The target is an acyl-CoA thioesterase from Gemmatimonadota; the sequence used may be only one domain of it.

Target sequence: MMPHQVNNLGHVFGGVLLSMVDRAAAVAAMRHSGRPSVTVSIDRVDFKEPIQAGELVTCTAQVNFVGRTSMEVGVRVEAENLLSGVKRHTNNCLLTFVAIDNEHRPCPVPRLDTSDADDERRFHEGQRRREVREQLDRELEEAR

The starting design is a 65-residue minibinder with three strands and a helix.

Starting design: REEGDRYFELVIFEGDDGEVSIMLIFRHGDIVYALIMTVKNNEKLIEEVVEFLYEKAEEILEEAR

Co-folded model of the target and the binder:
């Protein structure tokens, strides 16, 4: 990830927003695991429009997928212009957390309850994203 | 305002341009919400925003029931 220097990574102002998104997602991860968690990656899906001062931003964070010690948290971000009342979806972020024990080592997390179809779809999509990411990482290591 | 096991966290971030970002975090079930506004660093305005965010949070929690 290139967080601060290129146009496609967002603006410097977006760094504050990403910190807030990370904090909300961390709460979701800690709630699921019952333990402190560390952020290991942040993937942005779409970050095309800057957030303006005075707008109300609503982030909704939820754990989509879990591995053995890891949790994928999806965050939906919406912005509302309070003068006009216009609401817009600004982006979705995907964050990966790892639960840690008192000695800062990764520890197992509870499984995710996927008893309905929508939960199963989100879990499957999370698995697919993880597989694609791992495949890309292998290719980059091999290519250069 | 809260009762028993309700979770609310208020965080204030100072920016570089004399602005502050005010974030109110709360949850309902498995979903964590964060309400955020960025405004000029003015004590009275910050207080007004905090009150507004708590009111919006209560609206969201009522709708989520």
């Amino acid at each position: 990830m290139m967080p601060h220097q290129v146009n496609n990574l967002g603006h410097v102002f977006g760094g504050v927003l990403l910190s807030m998104v990370d904090r909300a997602a961390a709460v979701a991860a800690m709630r699921h695991s019952g333990r402190p968690s560390v952020t290991v990656s942040i993937d942005r899906v779409d970050f095309k429009e800057p957030i303006q001062a005075g707008e109300l931003v609503t982030c909704t964070a939820q754990v989509n997928f879990v591995g053995r010690t890891s949790m994928e948290v999806g965050v939906r971000v919406e912005a509302e212009n309070l003068l006009s009342g216009v609401k817009r979806h600004t982006n979705n972020c995907l964050l990966t957390f790892v639960a840690i024990d008192n000695e800062h080592r990764p520890c197992p997390v509870p499984r995710l309850d996927t008893s309905d179809a929508d939960d199963e779809r989100r879990f499957h999509e999370g698995q697919r994203r993880r597989e694609v990411r791992e495949q890309l990482d292998r290719e980059l290591e091999e290519a250069r | 305002r809260e009762e028993g096991d309700r979770y609310f966290e208020l965080v204030i971030f100072e920016g570089d341009d004399g602005e502050v970002s005010i974030m109110l975090i709360f949850r309902h079930g498995d979903i964590v919400y964060a309400l955020i506004m960025t405004v000029k660093n003015n004590e009275k305005l910050i207080e007004e925003v905090v009150e507004f965010l708590y009111e919006k949070a209560e609206e969201i929690l009522e709708e989520a029931r």

Both the structures and the changes in binding reported here are computed by a model that scores predicted interfaces; nothing was measured. In the starting model, binder strand 3 ran along the target strand spanning Leu56 to Gln62, with backbone hydrogen bonds from Val32, Ala34, Ile36 and Thr38 to target Ala61, Cys59, Val57 and Gly54. Strands 1 and 2 lay over a target helix bearing Met20, Arg23, Val27 and Arg31. The binder's helix placed Phe52 and Lys56 near target Leu56. Each variant below is compared with the parent, meaning the best design at that point.

## Variant 1: L35M and F52W

Leu35, on strand 3, packed against target Thr58, and Phe52, on the helix, against target Leu56 and Leu82. It is binding to the target that was assessed for the L35M/F52W variant, and it was predicted to bind less strongly than the parent, which was kept. Met35 and Trp52 held the same neighbors, but binder Lys56 lost its contact with target Leu56. The larger Trp may have disturbed the helix contacts, though the two edits cannot be separated.

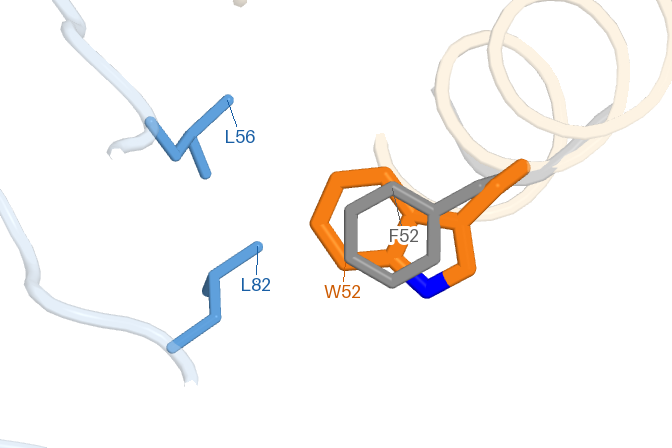
F52W beside target Leu56 and Leu82, with the old side chain in gray, the new one in orange and the target residues in blue. In every panel, a dashed line is a polar contact in that particular model; the text goes by what most predictions agree on, which may be fewer bonds.

## Variant 2: Y33H and L53R

Tyr33, on strand 3, packed on target Thr60; Leu53, on the helix, lay only loosely near target Leu56. In silico, Y33H with L53R should lower affinity for the target by a large margin, so the parent stood. His33 kept only slight contact with target Cys59 and Thr60, while Arg53 moved against Leu56. Losing the larger aromatic ring, and placing a charge beside a greasy leucine, may both have contributed.

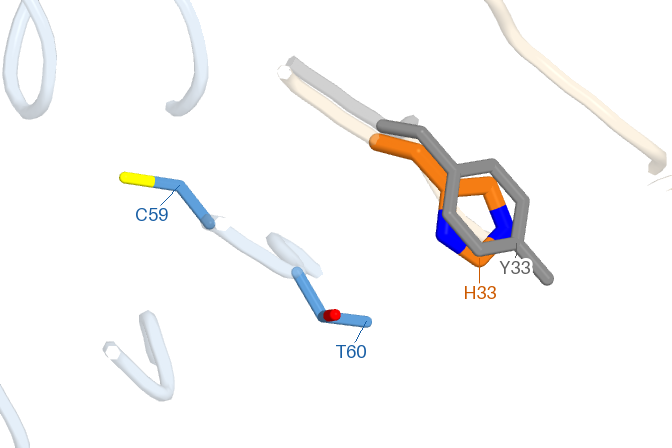
Y33H near target Cys59 and Thr60.

## Variant 3: E19F and M37E

Glu19, on strand 2, sat at the margin of target Ala53. Met37, on strand 3, packed on target Gly54, Leu56 and Leu82. Computationally, the binder carrying E19F and M37E bound comparably to the parent, which was not replaced. Phe19 now packed on Ala53, while Glu37 hydrogen-bonded to target His4 and kept Gly54 but gave up both leucines. A gain at one site may have offset a loss at the other.

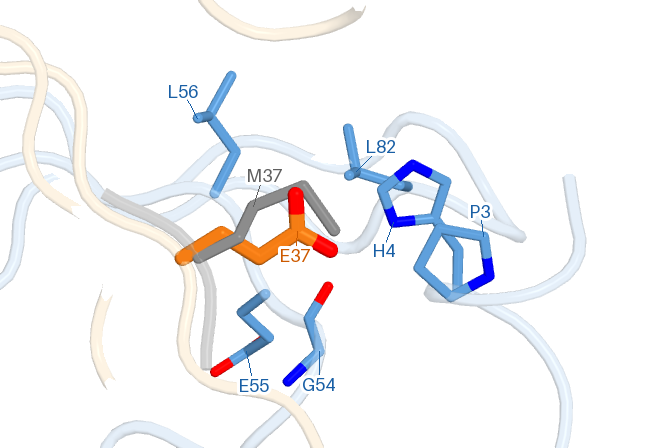
M37E with target Pro3, His4, Gly54, Glu55, Leu56 and Leu82.

## Variant 4: D30N and T38I

Asp30, in a loop, was only marginally in contact with target Ala61 and Gln62. Thr38, near the end of strand 3, made a backbone hydrogen bond to target Gly54. Applied to this binder, D30N with T38I is predicted to be neutral for binding the target, and the parent was retained. Asn30 stayed marginal. Ile38 kept the backbone bond and added packing on target Phe13 and Ala53, a hydrophobic gain that brought no predicted benefit.

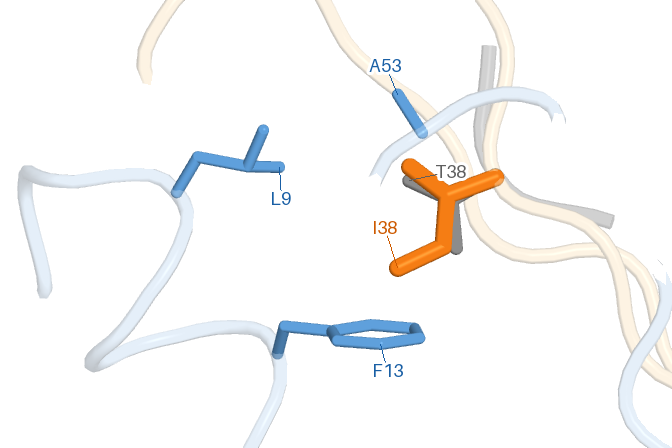
T38I with target Leu9, Phe13 and Ala53.

## Variant 5: I36L and T38M

Ile36, in the middle of strand 3, packed on target Met20 and Val57 and shared a backbone hydrogen bond with Val57. Thr38 was bonded through its backbone to target Gly54. The I36L/T38M variant is predicted to bind about as strongly as the parent, which was carried forward unchanged. Leu36 kept its contacts and reached target Val16, but Met38 lost the backbone bond and binder Val11 lost target Arg23. Leucine is as hydrophobic as isoleucine, which may be why position 36 accepted it.

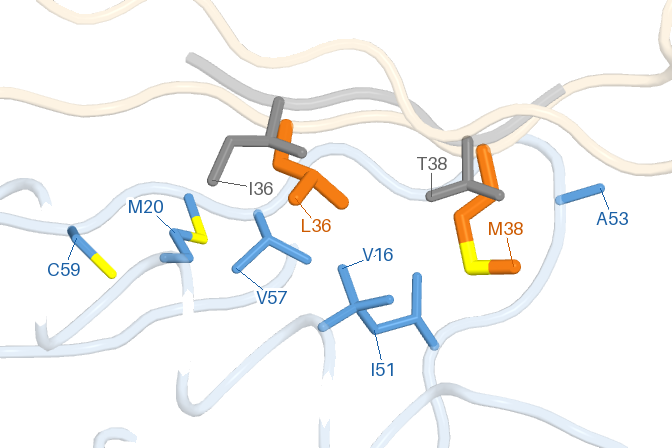
I36L and T38M with target Val16, Met20, Ile51, Ala53, Val57 and Cys59.

## Variant 6: V11Y and M37D

Val11, on strand 1, packed on target Arg23, and Met37 on target Gly54, Leu56 and Leu82. It is binding to the target that was assessed for V11Y with M37D, and the model expected it to be weaker than the parent's, so neither edit was adopted. Tyr11 and Asp37 both made only loose contact, and the backbone bond from Thr38 to Gly54 disappeared. A new salt bridge between binder Lys56 and target Glu80 did not compensate. A short, charged Asp probably suits the two target leucines poorly.

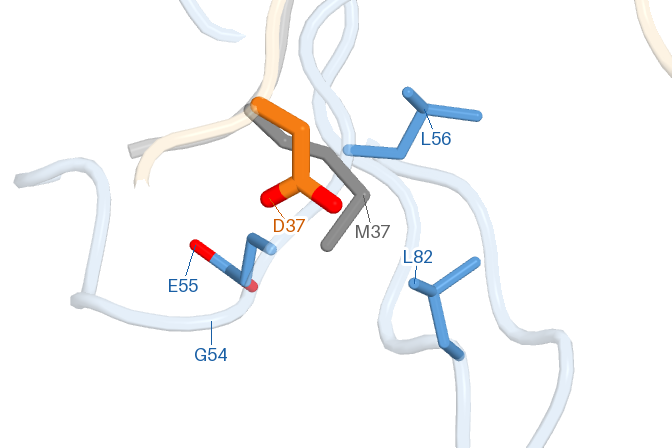
M37D with target Gly54, Glu55, Leu56 and Leu82.

## Variant 7: F13I and S21T

Phe13, on strand 1, lay loosely near target Met20, and Ser21, on strand 2, packed on the same methionine. In silico, F13I with S21T should leave affinity for the target about the same, and the parent remained in place. Ile13 now packed on Met20, and Thr21 touched both Val16 and Met20. Both edits were modest in chemistry, which fits the small effect.

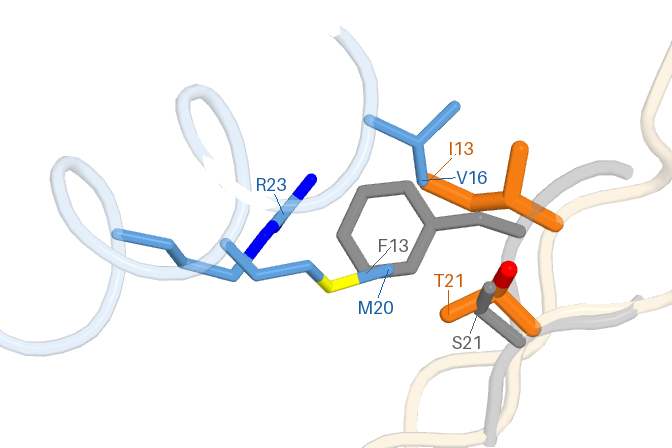
F13I and S21T with target Val16, Met20 and Arg23.

## Variant 8: F13V and A34D

Phe13 was again loosely placed near target Met20. Ala34, on strand 3, contributed a backbone hydrogen bond to target Cys59. Computationally, the binder carrying F13V and A34D bound unfavorably compared with the parent, which was kept. Val13 lost steady contact with the target. Asp34 kept the backbone bond but pressed against Met20, where a charge beside a hydrophobic side chain is a likely cost.

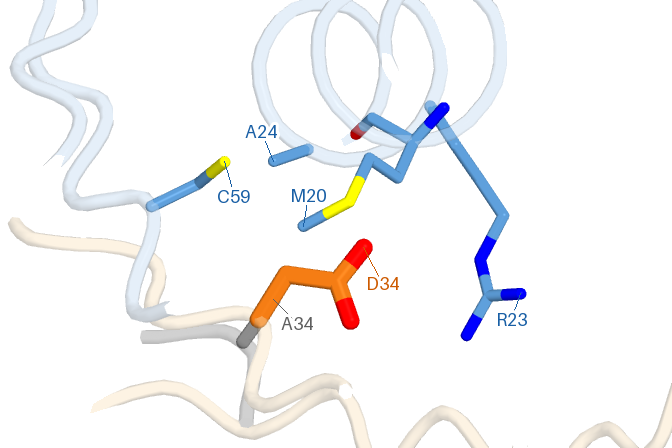
A34D with target Met20, Arg23, Ala24 and Cys59.

## Variant 9: A34L and L35V

Ala34 held its backbone bond to target Cys59, and Leu35 packed on target Thr58. Applied to this binder, A34L with L35V is predicted to be detrimental to binding the target, and the parent was retained. Leu34 gained packing on target Met20 and Ala24, and Val35 stayed on Thr58, but binder Val11 lost target Arg23. The extra bulk at position 34 may have displaced its surroundings.

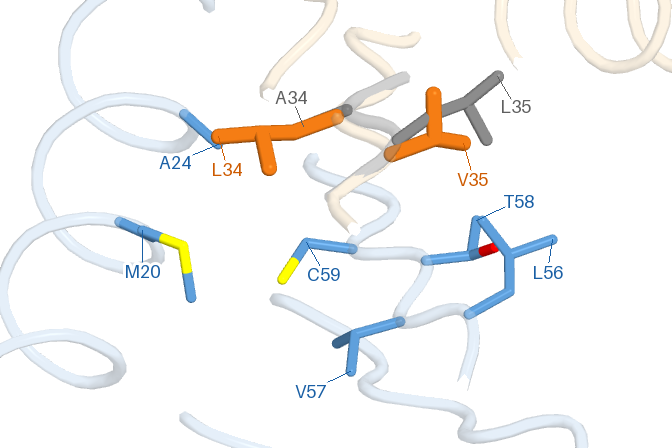
A34L and L35V with target Met20, Ala24, Leu56, Val57, Thr58 and Cys59.

## Variant 10: R27M and A34L

Arg27, on strand 2, packed on target Arg31 despite their like charges; Ala34 had its backbone bond to target Cys59. The R27M/A34L variant is predicted to bind less strongly than the parent, which stayed in place. Met27 still packed on Arg31, now without the charge clash. Leu34 again covered Met20 and Ala24, and Val11 again lost Arg23. Bulk at position 34 remains a plausible cause.

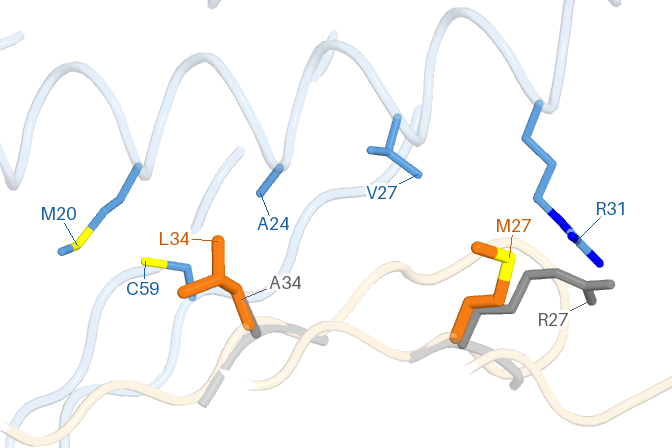
A34L and R27M with target Met20, Ala24, Val27, Arg31 and Cys59.

## Variant 11: S21Y and A34Y

Ser21 packed on target Met20, and Ala34 was bonded through its backbone to target Cys59. It is binding to the target that was assessed for S21Y with A34Y, and it was predicted to be far weaker than the parent's; the parent was kept. Tyr21 moved onto target Phe13 and Val16, and Tyr34 onto Met20 and Cys59. Binder Val11 and Met23 both lost Arg23, and Met23 also lost Met20. Two large rings in place of two small residues probably crowded the sheet.

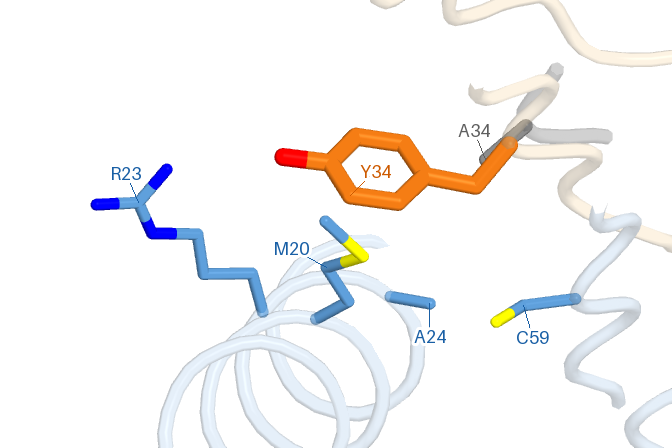
A34Y with target Met20, Arg23, Ala24 and Cys59.

## Variant 12: F13W and I31Q

Phe13 sat loosely by target Met20, and Ile31, at the start of strand 3, packed on target Gln62. In silico, F13W with I31Q should lower affinity for the target, so the parent was not replaced. Yet Trp13 packed on Met20, and Gln31 touched Thr60 and hydrogen-bonded to Gln62. The contacts therefore do not explain the result.

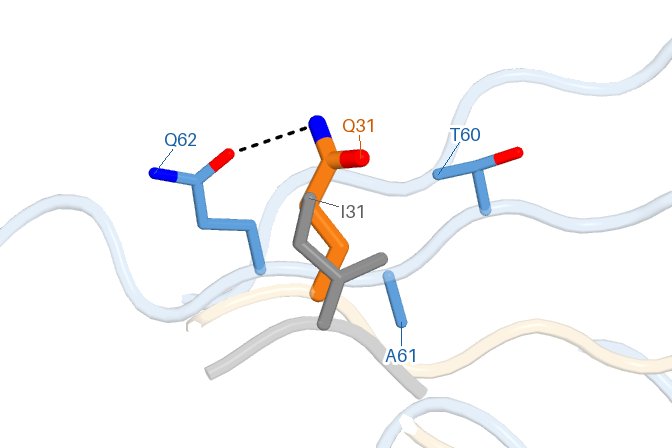
I31Q with target Thr60, Ala61 and Gln62.

## Variant 13: V11Q and A34L

Val11 packed on target Arg23, and Ala34 kept its backbone bond to target Cys59. Computationally, the binder carrying V11Q and A34L bound unfavorably compared with the parent, which was carried on. Gln11 formed a hydrogen bond with Arg23, and Leu34 packed on Met20, Ala24 and Cys59. More contact again came with weaker predicted binding, consistent with a size limit at position 34.

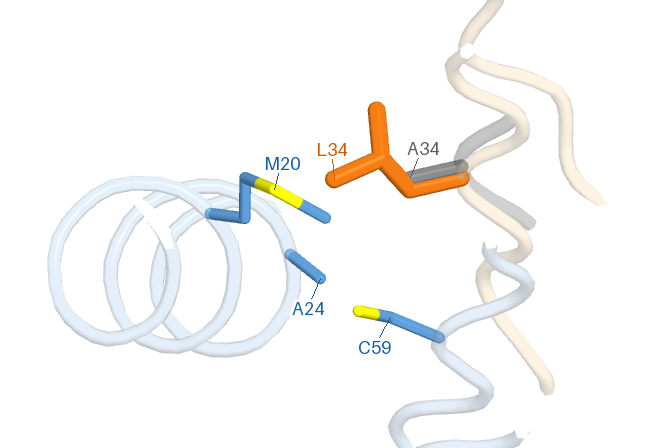
A34L with target Met20, Ala24 and Cys59.

## Variant 14: A34E and L35N

Ala34 made its backbone bond to target Cys59, and Leu35 packed on target Thr58. Applied to this binder, A34E with L35N is predicted to be strongly detrimental to binding the target, and the parent stood. Glu34 lay against Met20 and Ala24, while Asn35 exchanged packing for a hydrogen bond to Thr58. Putting a charge and a polar group where small or greasy residues had been is the likely problem.

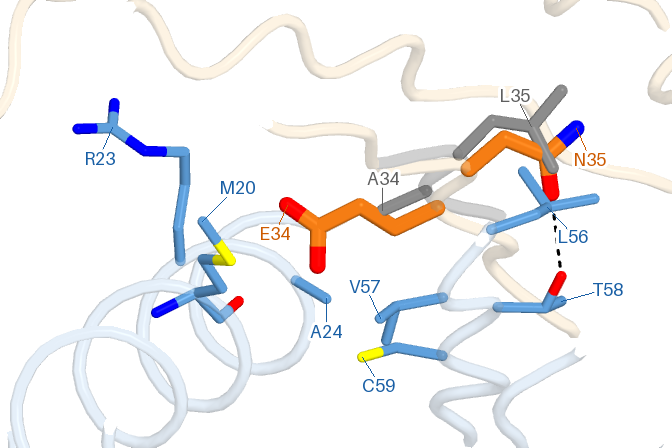
A34E and L35N with target Met20, Arg23, Ala24, Leu56, Val57, Thr58 and Cys59.

## Variant 15: Y7Q and I36F

Tyr7, on strand 1, packed on target Val27; Ile36 packed on target Met20 and Val57 and was backbone-bonded to Val57. The Y7Q/I36F variant is predicted to bind about as strongly as the parent, which was retained. Gln7 lost steady contact, whereas Phe36 kept its neighbors and added Val16. The larger hydrophobic side chain may have balanced the lost aromatic one.

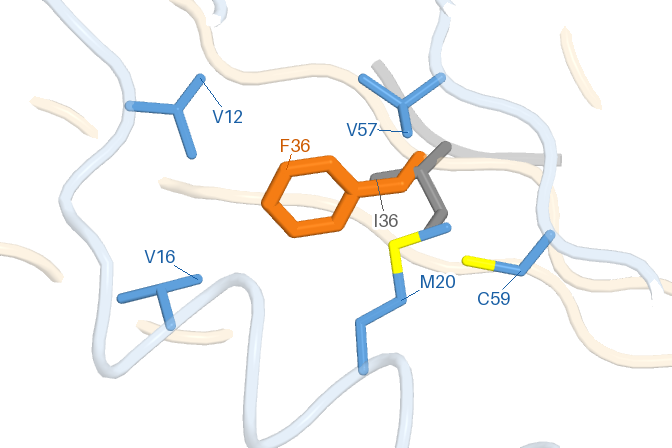
I36F with target Val12, Val16, Met20, Val57 and Cys59.

## Variant 16: M37E and L53I

Met37 packed on target Gly54, Leu56 and Leu82, and Leu53 lay loosely near Leu56. It is binding to the target that was assessed for M37E with L53I, and it was predicted to be weaker than the parent's, so the parent was kept. Glu37 made only slight contact with Gly54, Glu55 and Leu82; Ile53 remained marginal. Exchanging a hydrophobic side chain for a charged one near target leucines, and near the acidic Glu55, probably hurt.

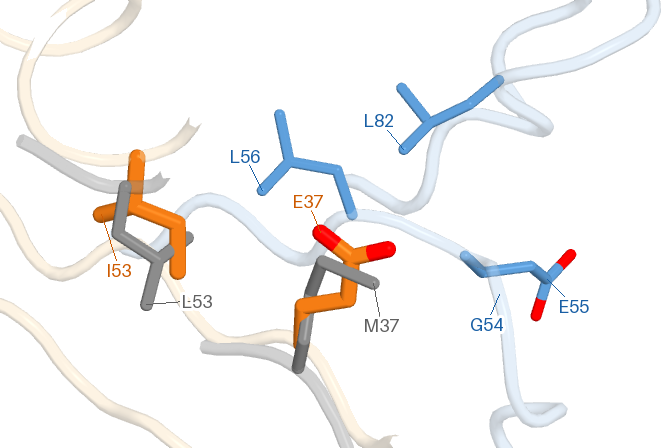
M37E and L53I with target Gly54, Glu55, Leu56 and Leu82.

## Variant 17: E19Y and K56R

Glu19 was marginal to target Ala53, and Lys56, on the helix, packed on target Leu56. In silico, E19Y with K56R should raise affinity for the target, and this variant became the new parent. Tyr19 packed on Ala53, and Arg56 kept Leu56 while forming a salt bridge with target Glu80. Added aromatic surface and paired opposite charges are both plausible reasons, but their shares are unknown.

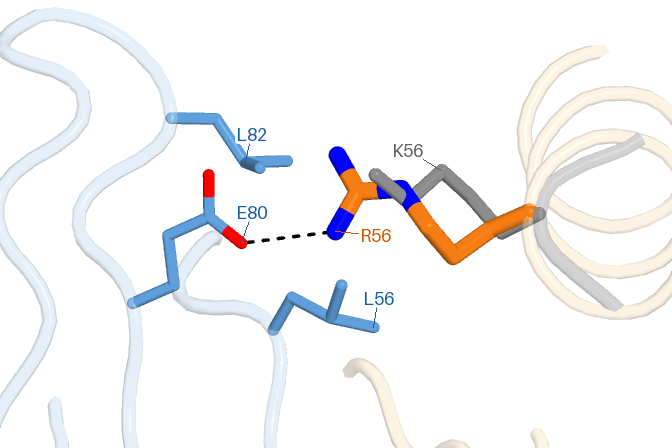
K56R with target Leu56, Glu80 and Leu82.

## Variant 18: M23E and R27A

In the new parent, Met23, on strand 2, packed on target Met20 and Arg23, and Arg27 packed on the like-charged target Arg31. Computationally, the binder carrying M23E and R27A bound favorably compared with the parent, and it replaced it. Glu23 formed a salt bridge with Arg23 and kept Met20, although binder Glu9 lost its own salt bridge to Arg23. Ala27 still touched Arg31. Better charge matching toward the two target arginines is the likely reason, with the edits again inseparable.

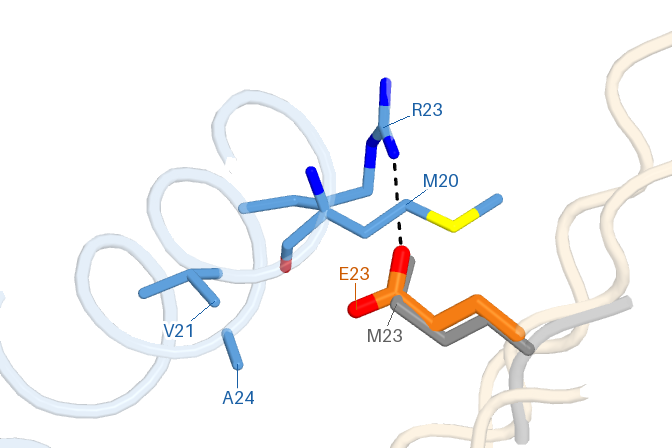
M23E with target Met20, Val21, Arg23 and Ala24.

## Final design

The last variant was the overall best, predicted to bind more strongly than the starting design. It carries E19Y, M23E, R27A and K56R.

Final design: REEGDRYFELVIFEGDDGYVSIELIFAHGDIVYALIMTVKNNEKLIEEVVEFLYERAEEILEEAR

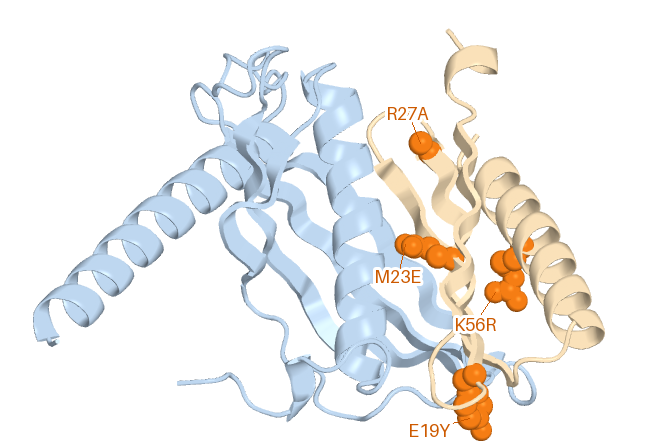
The whole final complex, with the target in pale blue, the binder in pale orange and the side chains that differ from the start as orange spheres.

## What this target wants from a binder

The predictions favor a strand paired with target residues 54 to 61, carried by binder positions 32, 34, 36 and 38. Position 36 needs a hydrophobic side chain: Ile, Leu and Phe all appeared in designs of similar predicted strength. Position 34 is best left as Ala, since Leu, Tyr, Asp and Glu all came with weaker predictions, Leu alongside three different partners. Position 38 tolerated Thr, Ile and Met.

Leu35, Tyr33 and Phe52 are best kept, although their replacements were tested only in pairs. Met37 suits the target leucines; Asp there accompanied a predicted loss, and Glu was neutral in one pair and worse in another.

Around the target's charges, the favored pattern is an acid at position 23 facing Arg23, a small neutral residue at 27 near Arg31, and Arg at 56 facing Glu80. A Lys56 salt bridge to Glu80 also appeared in several variants predicted to be weaker, so that contact alone is not enough. An aromatic residue at 19 can cover Ala53, with Tyr present in the improved design and Phe in a neutral one. What to avoid is bulk or charge at 34, polar replacements along the strand's hydrophobic positions, and like charges near the arginines. More contacts did not reliably mean stronger predicted binding.